# Tuning an antibody against RNA polymerase subunit omega

The surface this antibody covers is a group of helices and their adjoining loops, where small hydrophobic patches lie among charged side chains and exposed backbone. It belongs to DNA-directed RNA polymerase subunit omega from Sulfurovum sp.

Target sequence: MRTEQLTAKAMEKVNFDKYLLANAVGKRAEKIANGAEVLLDYDTSGMKYTDIALREIAEGKITVSLEG

Starting antibody Fv: VH: EVQLVESGGGLVQPGGSLRLSCAASGFTFRNRQMNWVRQAPGKGLEWVGQINDKLNNYTTHYAESVKGRFTISRDDSKNSLYLQMNSLKTEDTAVYYCARLDHERYSLDYWGQGTTVTVSS VL: DIVMTQTPLSLSVTPGQPASISCKSSQSLEDEIGISYLNWVLQKPGQSPQRLIYEASGRDSGVPDRFSGSGSGTDFTLKISRVEAEDVGVYYCMQSDELITFGQGTKLEIK

All structures and binding effects described here are computed predictions, not measurements. HC and LC mark the antibody's heavy and light chains, each numbered sequentially. Every variant is built on and compared with the baseline, the best design so far.

## HC N31I + N57P + E104D

Does HC N31I + N57P + E104D do anything to binding at all?

Result: Yes, it is predicted to weaken it greatly. In the starting design, HC N31 hydrogen-bonds to the backbone of target I32, HC N57 hydrogen-bonds to target S45, and HC E104 forms a salt bridge with target K27. Isoleucine and proline lack hydrogen-bonding side chains, and aspartate has a shorter reach. The variant cannot be placed reliably, so these remain possible causes, and the baseline stands.

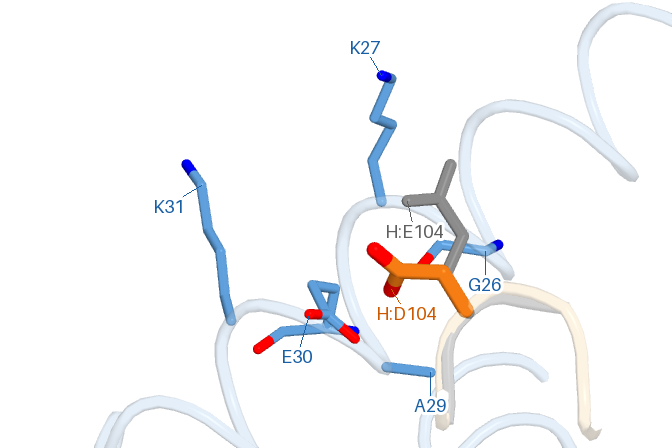
HC E104D laid onto the earlier pose near target G26, K27 and E30, with the old side chain gray, the new one orange and target residues blue. In every panel, a dashed line is a polar contact in that particular model; the description keeps to bonds found in a majority of the models.

## HC T28L + N31W + N56I

Is HC T28L + N31W + N56I predicted to improve on the baseline?

Result: No, it is a large step backward. In the baseline, HC T28 only grazes the target, but HC N31 and HC N56 both hydrogen-bond to its backbone, the latter at target G46 and M47. Trading these amides for hydrophobic groups may cost those bonds, though no dependable structure emerges to show it.

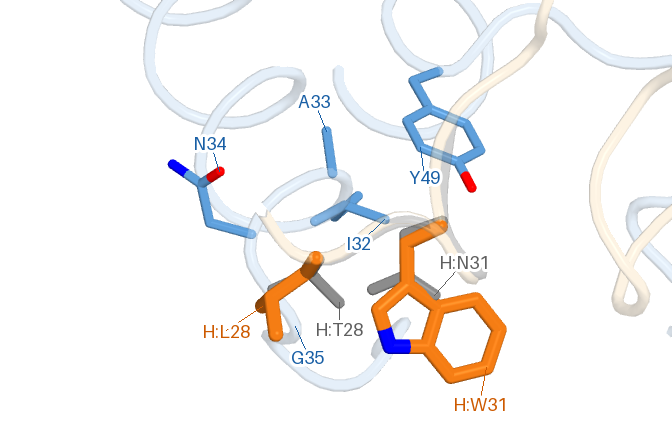
HC N31W and T28L laid onto the earlier pose beside target I32, A33, N34 and Y49.

## HC Q33W

Does HC Q33W enhance binding to the target?

Result: Yes, predicted binding is greatly enhanced. The glutamine, in CDR-H1, has no consistent partner, whereas the tryptophan rests against target K48. A broad aromatic ring suits the hydrocarbon stem of a lysine. That apparently outweighs losing the HC N31 bond to target I32 and the packing of HC D53 and L55 against target Y49 and V38, respectively. This variant becomes the baseline.

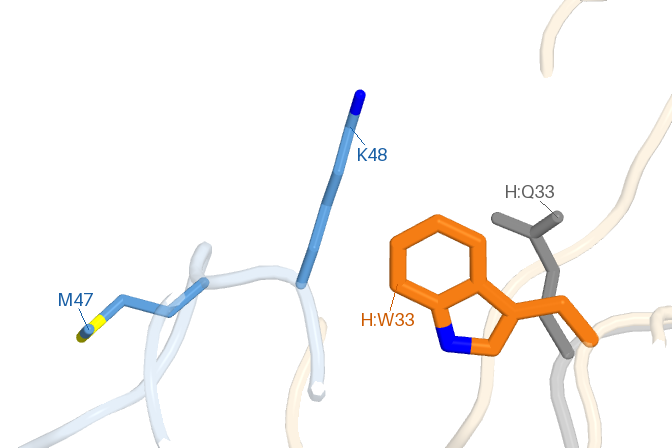
HC Q33W with target M47 and K48.

## HC N31Y + R32S + Y106A

Does HC N31Y + R32S + Y106A bind more tightly than the baseline?

Result: No, it is predicted to bind less tightly. HC R32 has a salt bridge to target E30 and a hydrogen bond to target N34, and serine keeps neither. The antibody also sits differently: HC position 31 moves from target A33 and Y49 to F16, and HC position 106 from target K48 to Q5. Lost anchors may explain the shift, but no one mutation can be blamed, and the set is dropped.

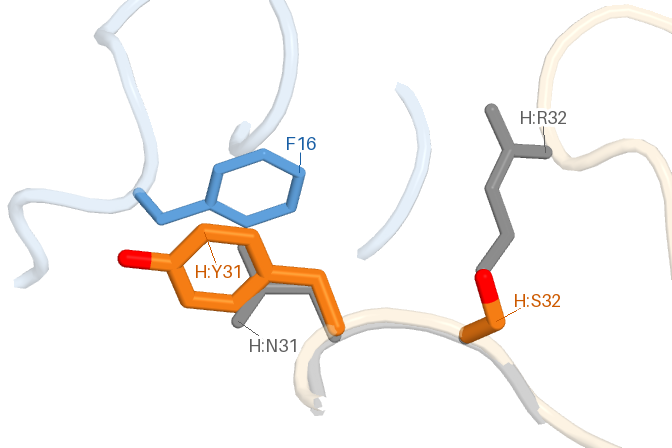
HC N31Y and R32S with target F16, the old binder laid onto the new pose.

## HC N56Y + LC I33Y

With HC N56Y + LC I33Y, would the antibody hold the target more firmly?

Result: No, the expected hold is far less firm. In the baseline, HC N56 bonds to the backbone of target G46, and LC I33 nestles against target L21 and A22. Tyrosine may be too bulky for either site, although the variant's placement is too uncertain to tell.

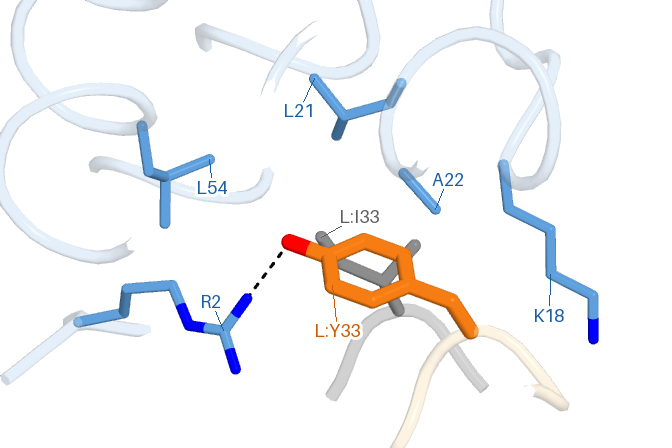
LC I33Y with target K18, L21, A22 and L54.

## HC L55R + H103G

Does HC L55R + H103G favor binding or disfavor it?

Result: The prediction strongly disfavors binding. HC L55 merely brushes target S45, while HC H103, in CDR-H3, lies against target A33 and Y49. Glycine removes that ring and loosens the loop, a plausible cause of the loss, but there is no trustworthy model of this complex.

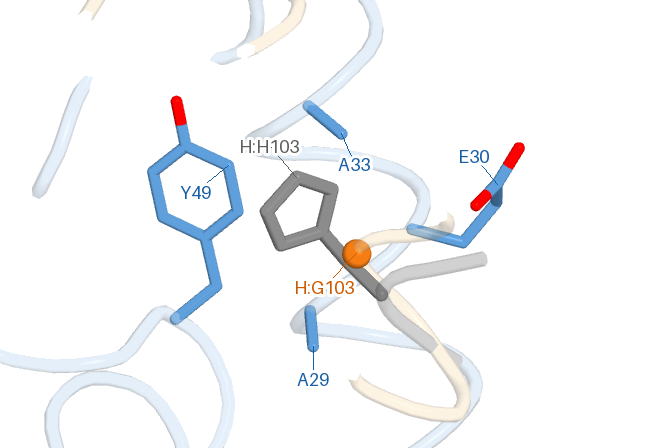
HC H103G with target A29, E30, A33 and Y49.

## HC T28L + H103K

Does HC T28L + H103K make any difference to binding?

Result: Yes, it sharply weakens predicted binding. HC T28 sits at the fringe, by target A33 and N34, and a flexible, charged lysine may replace the HC H103 ring poorly against target A33 and Y49. With no reliable pose, and HC T28L also present in an earlier loss, either mutation could be responsible.

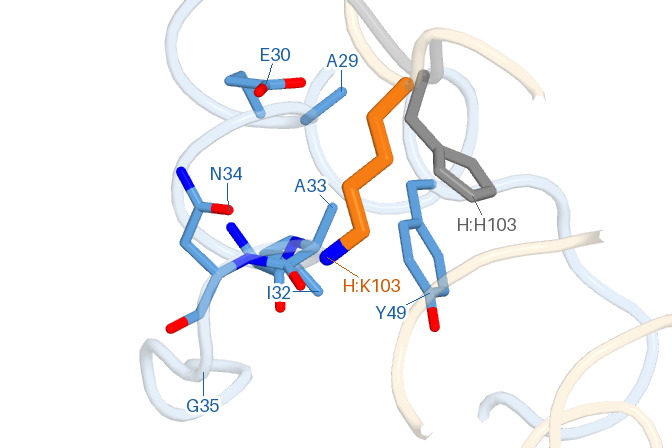
HC H103K laid onto the earlier pose near target A29, E30, A33 and Y49.

## HC N31Y + LC E32L + LC D97K

Is HC N31Y + LC E32L + LC D97K an improvement on the baseline?

Result: Yes, a predicted improvement. HC Y31 gives up the asparagine's hydrogen bond to the backbone of target A33 but spreads across target A33, N34 and G35. LC L32 stays against target T3 without the glutamate's bond to target T7. LC K97 makes a backbone hydrogen bond to target K48, which the aspartate hardly reaches in the baseline. Elsewhere, HC E104 stops packing against target E30.

All three mutations carry forward and share the credit. HC N31Y has now appeared in both a loss and a gain, showing how little a combined variant says about one member.

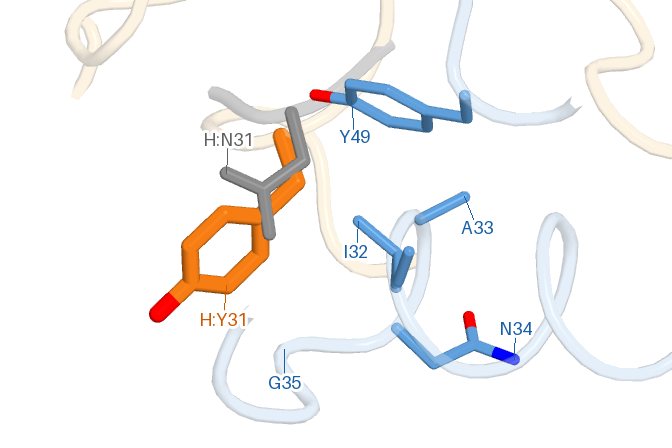
HC N31Y with target A33, N34, G35 and Y49.

## LC Y37R

Does LC Y37R enhance binding?

Result: Yes, it enhances computed binding and joins the baseline. Neither tyrosine nor arginine at this CDR-L1 position touches the target consistently, so the contacts do not explain the gain.

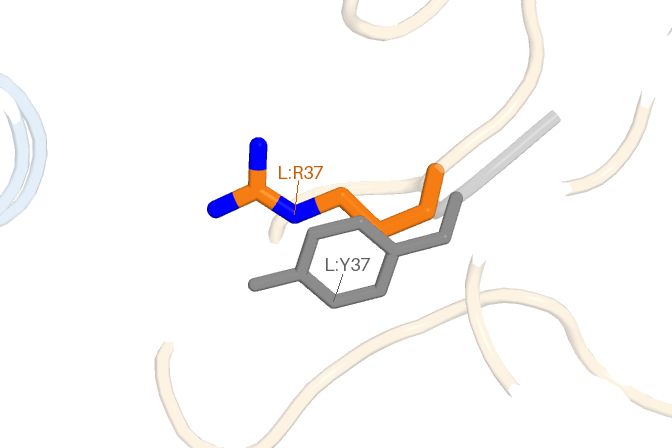
LC Y37R, with no target residue close enough to draw.

## HC L55R + N56Q + E104D

Does HC L55R + N56Q + E104D bind more tightly than the baseline?

Result: No, about as tightly in the prediction, so it is set aside. Unlike the leucine, HC R55 hydrogen-bonds to target Y49 and the backbone of target I32 and A36. HC Q56 extends its bonding from the backbone of target G46 to that of T44 and M47 too. HC D104, however, loses the salt bridge to target K27. Gains and losses may cancel, and new hydrogen bonds often do little more than replace bonds to water.

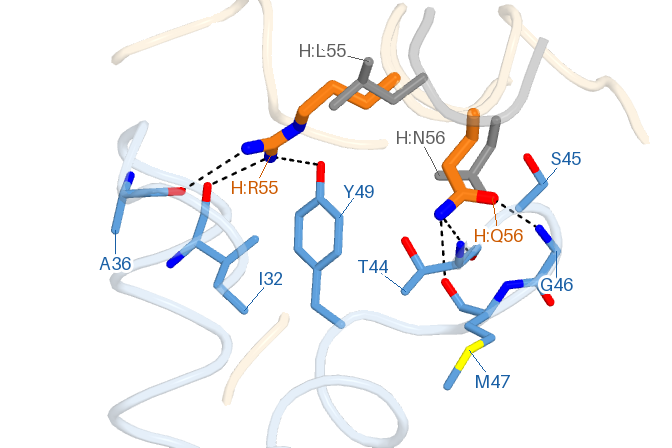
HC N56Q and L55R with target I32, A36, T44, G46, M47 and Y49.

## LC G34R

Would LC G34R give the antibody a firmer hold?

Result: No, the modelled hold is about as firm as before. The glycine skims target K18, and the arginine finds no lasting partner, so glycine stays.

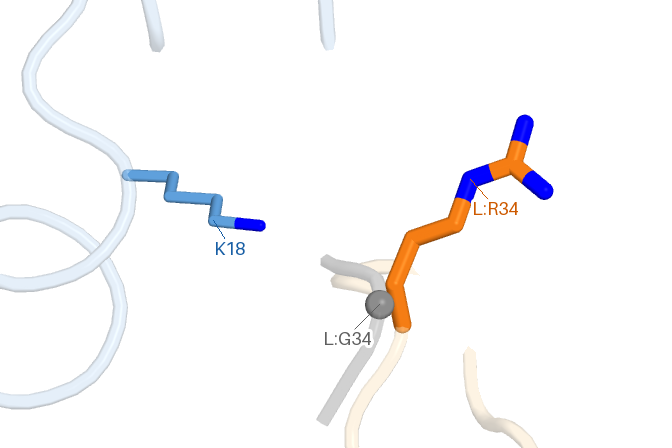
LC G34R with target K18.

## LC L32I

Does LC L32I favor binding or disfavor it?

Result: Neither, the prediction suggests. Both isomers lie against target T3 and L54, so this patch seems to accept either shape. Small shifts, including a new backbone hydrogen bond to target T7, bring no net benefit, and leucine stays.

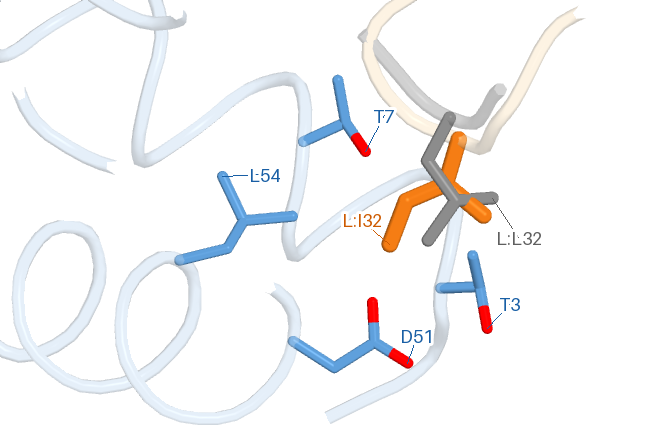
LC L32I with target T3, T7, D51 and L54.

## HC Y31R + Y106Q

Does HC Y31R + Y106Q change binding at all?

Result: Yes, it is predicted to strengthen it. HC R31 keeps the tyrosine's contact with target A33 and G35 and adds hydrogen bonds to the backbone of target I32, G35 and A36. A helix ends here, and exposed carbonyls at such sites suit arginine. HC position 106 moves from target K48 to T50, while HC D53 regains its packing against target Y49 and HC N57 its bond to target S45. Both mutations carry forward, their separate shares unknown.

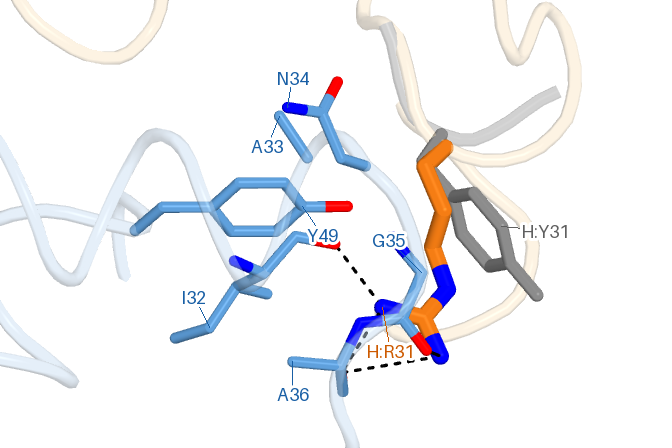
HC Y31R with target I32, A33, G35, A36 and Y49.

## HC Q106E

Is HC Q106E predicted to improve on the baseline?

Result: No, the two are roughly equal. Glutamate keeps the contact with target T50, hydrogen-bonds to it and adds a salt bridge to target K48. The cost of stripping water from the charge may offset these gains. Glutamine stays.

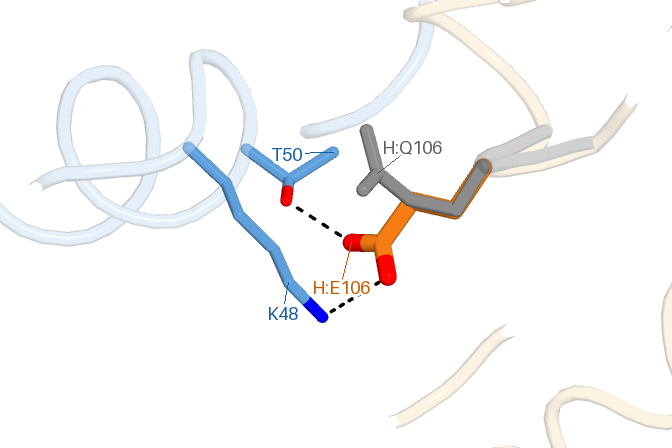
HC Q106E with target K48 and T50.

## HC T28I + R32K + L55A

Does HC T28I + R32K + L55A enhance binding?

Result: No, it greatly reduces predicted binding. HC I28 meets target N34 as the threonine does. HC K32 keeps the positive charge but trades the salt bridge with target E30 for hydrogen bonds to target A33 and N34. HC A55 sheds most of the leucine's glancing contacts, and HC N57 loses its bond to target S45. Any of these changes may contribute.

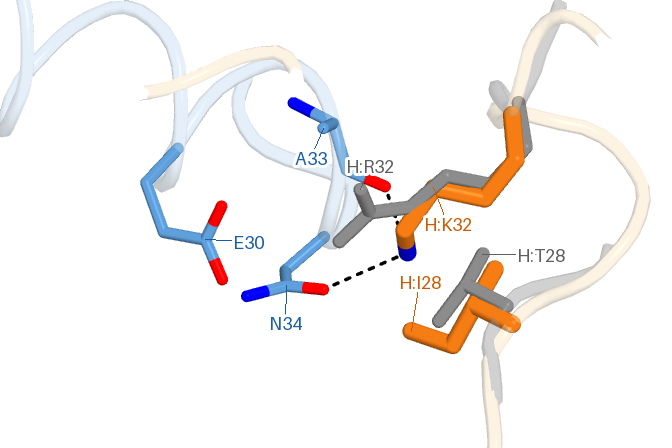
HC R32K and T28I with target E30, A33 and N34.

## The best design and what the target wants

The best design is the baseline reached with HC Y31R + Y106Q. Relative to the start it carries HC N31R + Q33W + Y106Q and LC E32L + Y37R + D97K. It is predicted to bind far better, with a confidently modelled interface.

Final sequence: VH: EVQLVESGGGLVQPGGSLRLSCAASGFTFRRRWMNWVRQAPGKGLEWVGQINDKLNNYTTHYAESVKGRFTISRDDSKNSLYLQMNSLKTEDTAVYYCARLDHERQSLDYWGQGTTVTVSS VL: DIVMTQTPLSLSVTPGQPASISCKSSQSLEDLIGISRLNWVLQKPGQSPQRLIYEASGRDSGVPDRFSGSGSGTDFTLKISRVEAEDVGVYYCMQSKELITFGQGTKLEIK

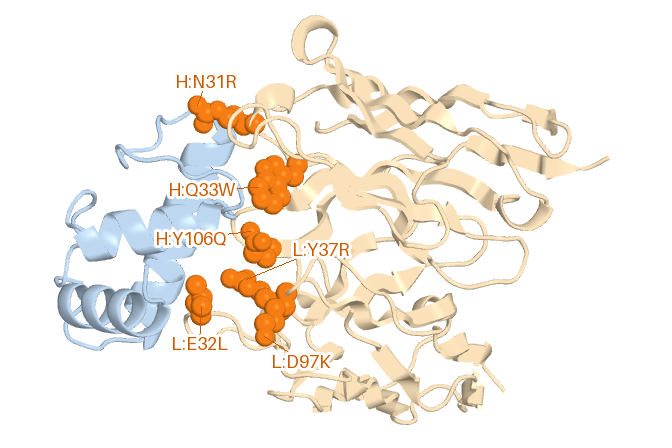
The whole final complex, with the target pale blue, the binder pale orange and side chains that differ from the start as orange spheres.

The predictions most clearly favor tryptophan at HC position 33, covering target M47 and K48. LC R37 also helps on its own, for unexplained reasons. As parts of combined variants, they favor arginine at HC position 31 to bond with the helix end, glutamine at HC position 106 by target T50, LC K97 by target K48, and an aliphatic side chain at LC position 32 against target T3 and L54.

They also favor keeping HC R32 opposite target E30, the HC H103 ring against target A33 and Y49, amides at HC positions 56 and 57 along the target loop at S45 and G46, and LC I33 on the hydrophobic patch around target A22. Variants that abandon this chemistry fare worse, though each carries other mutations too. Avoid such replacements, and do not expect an added hydrogen bond or salt bridge to guarantee better predicted binding.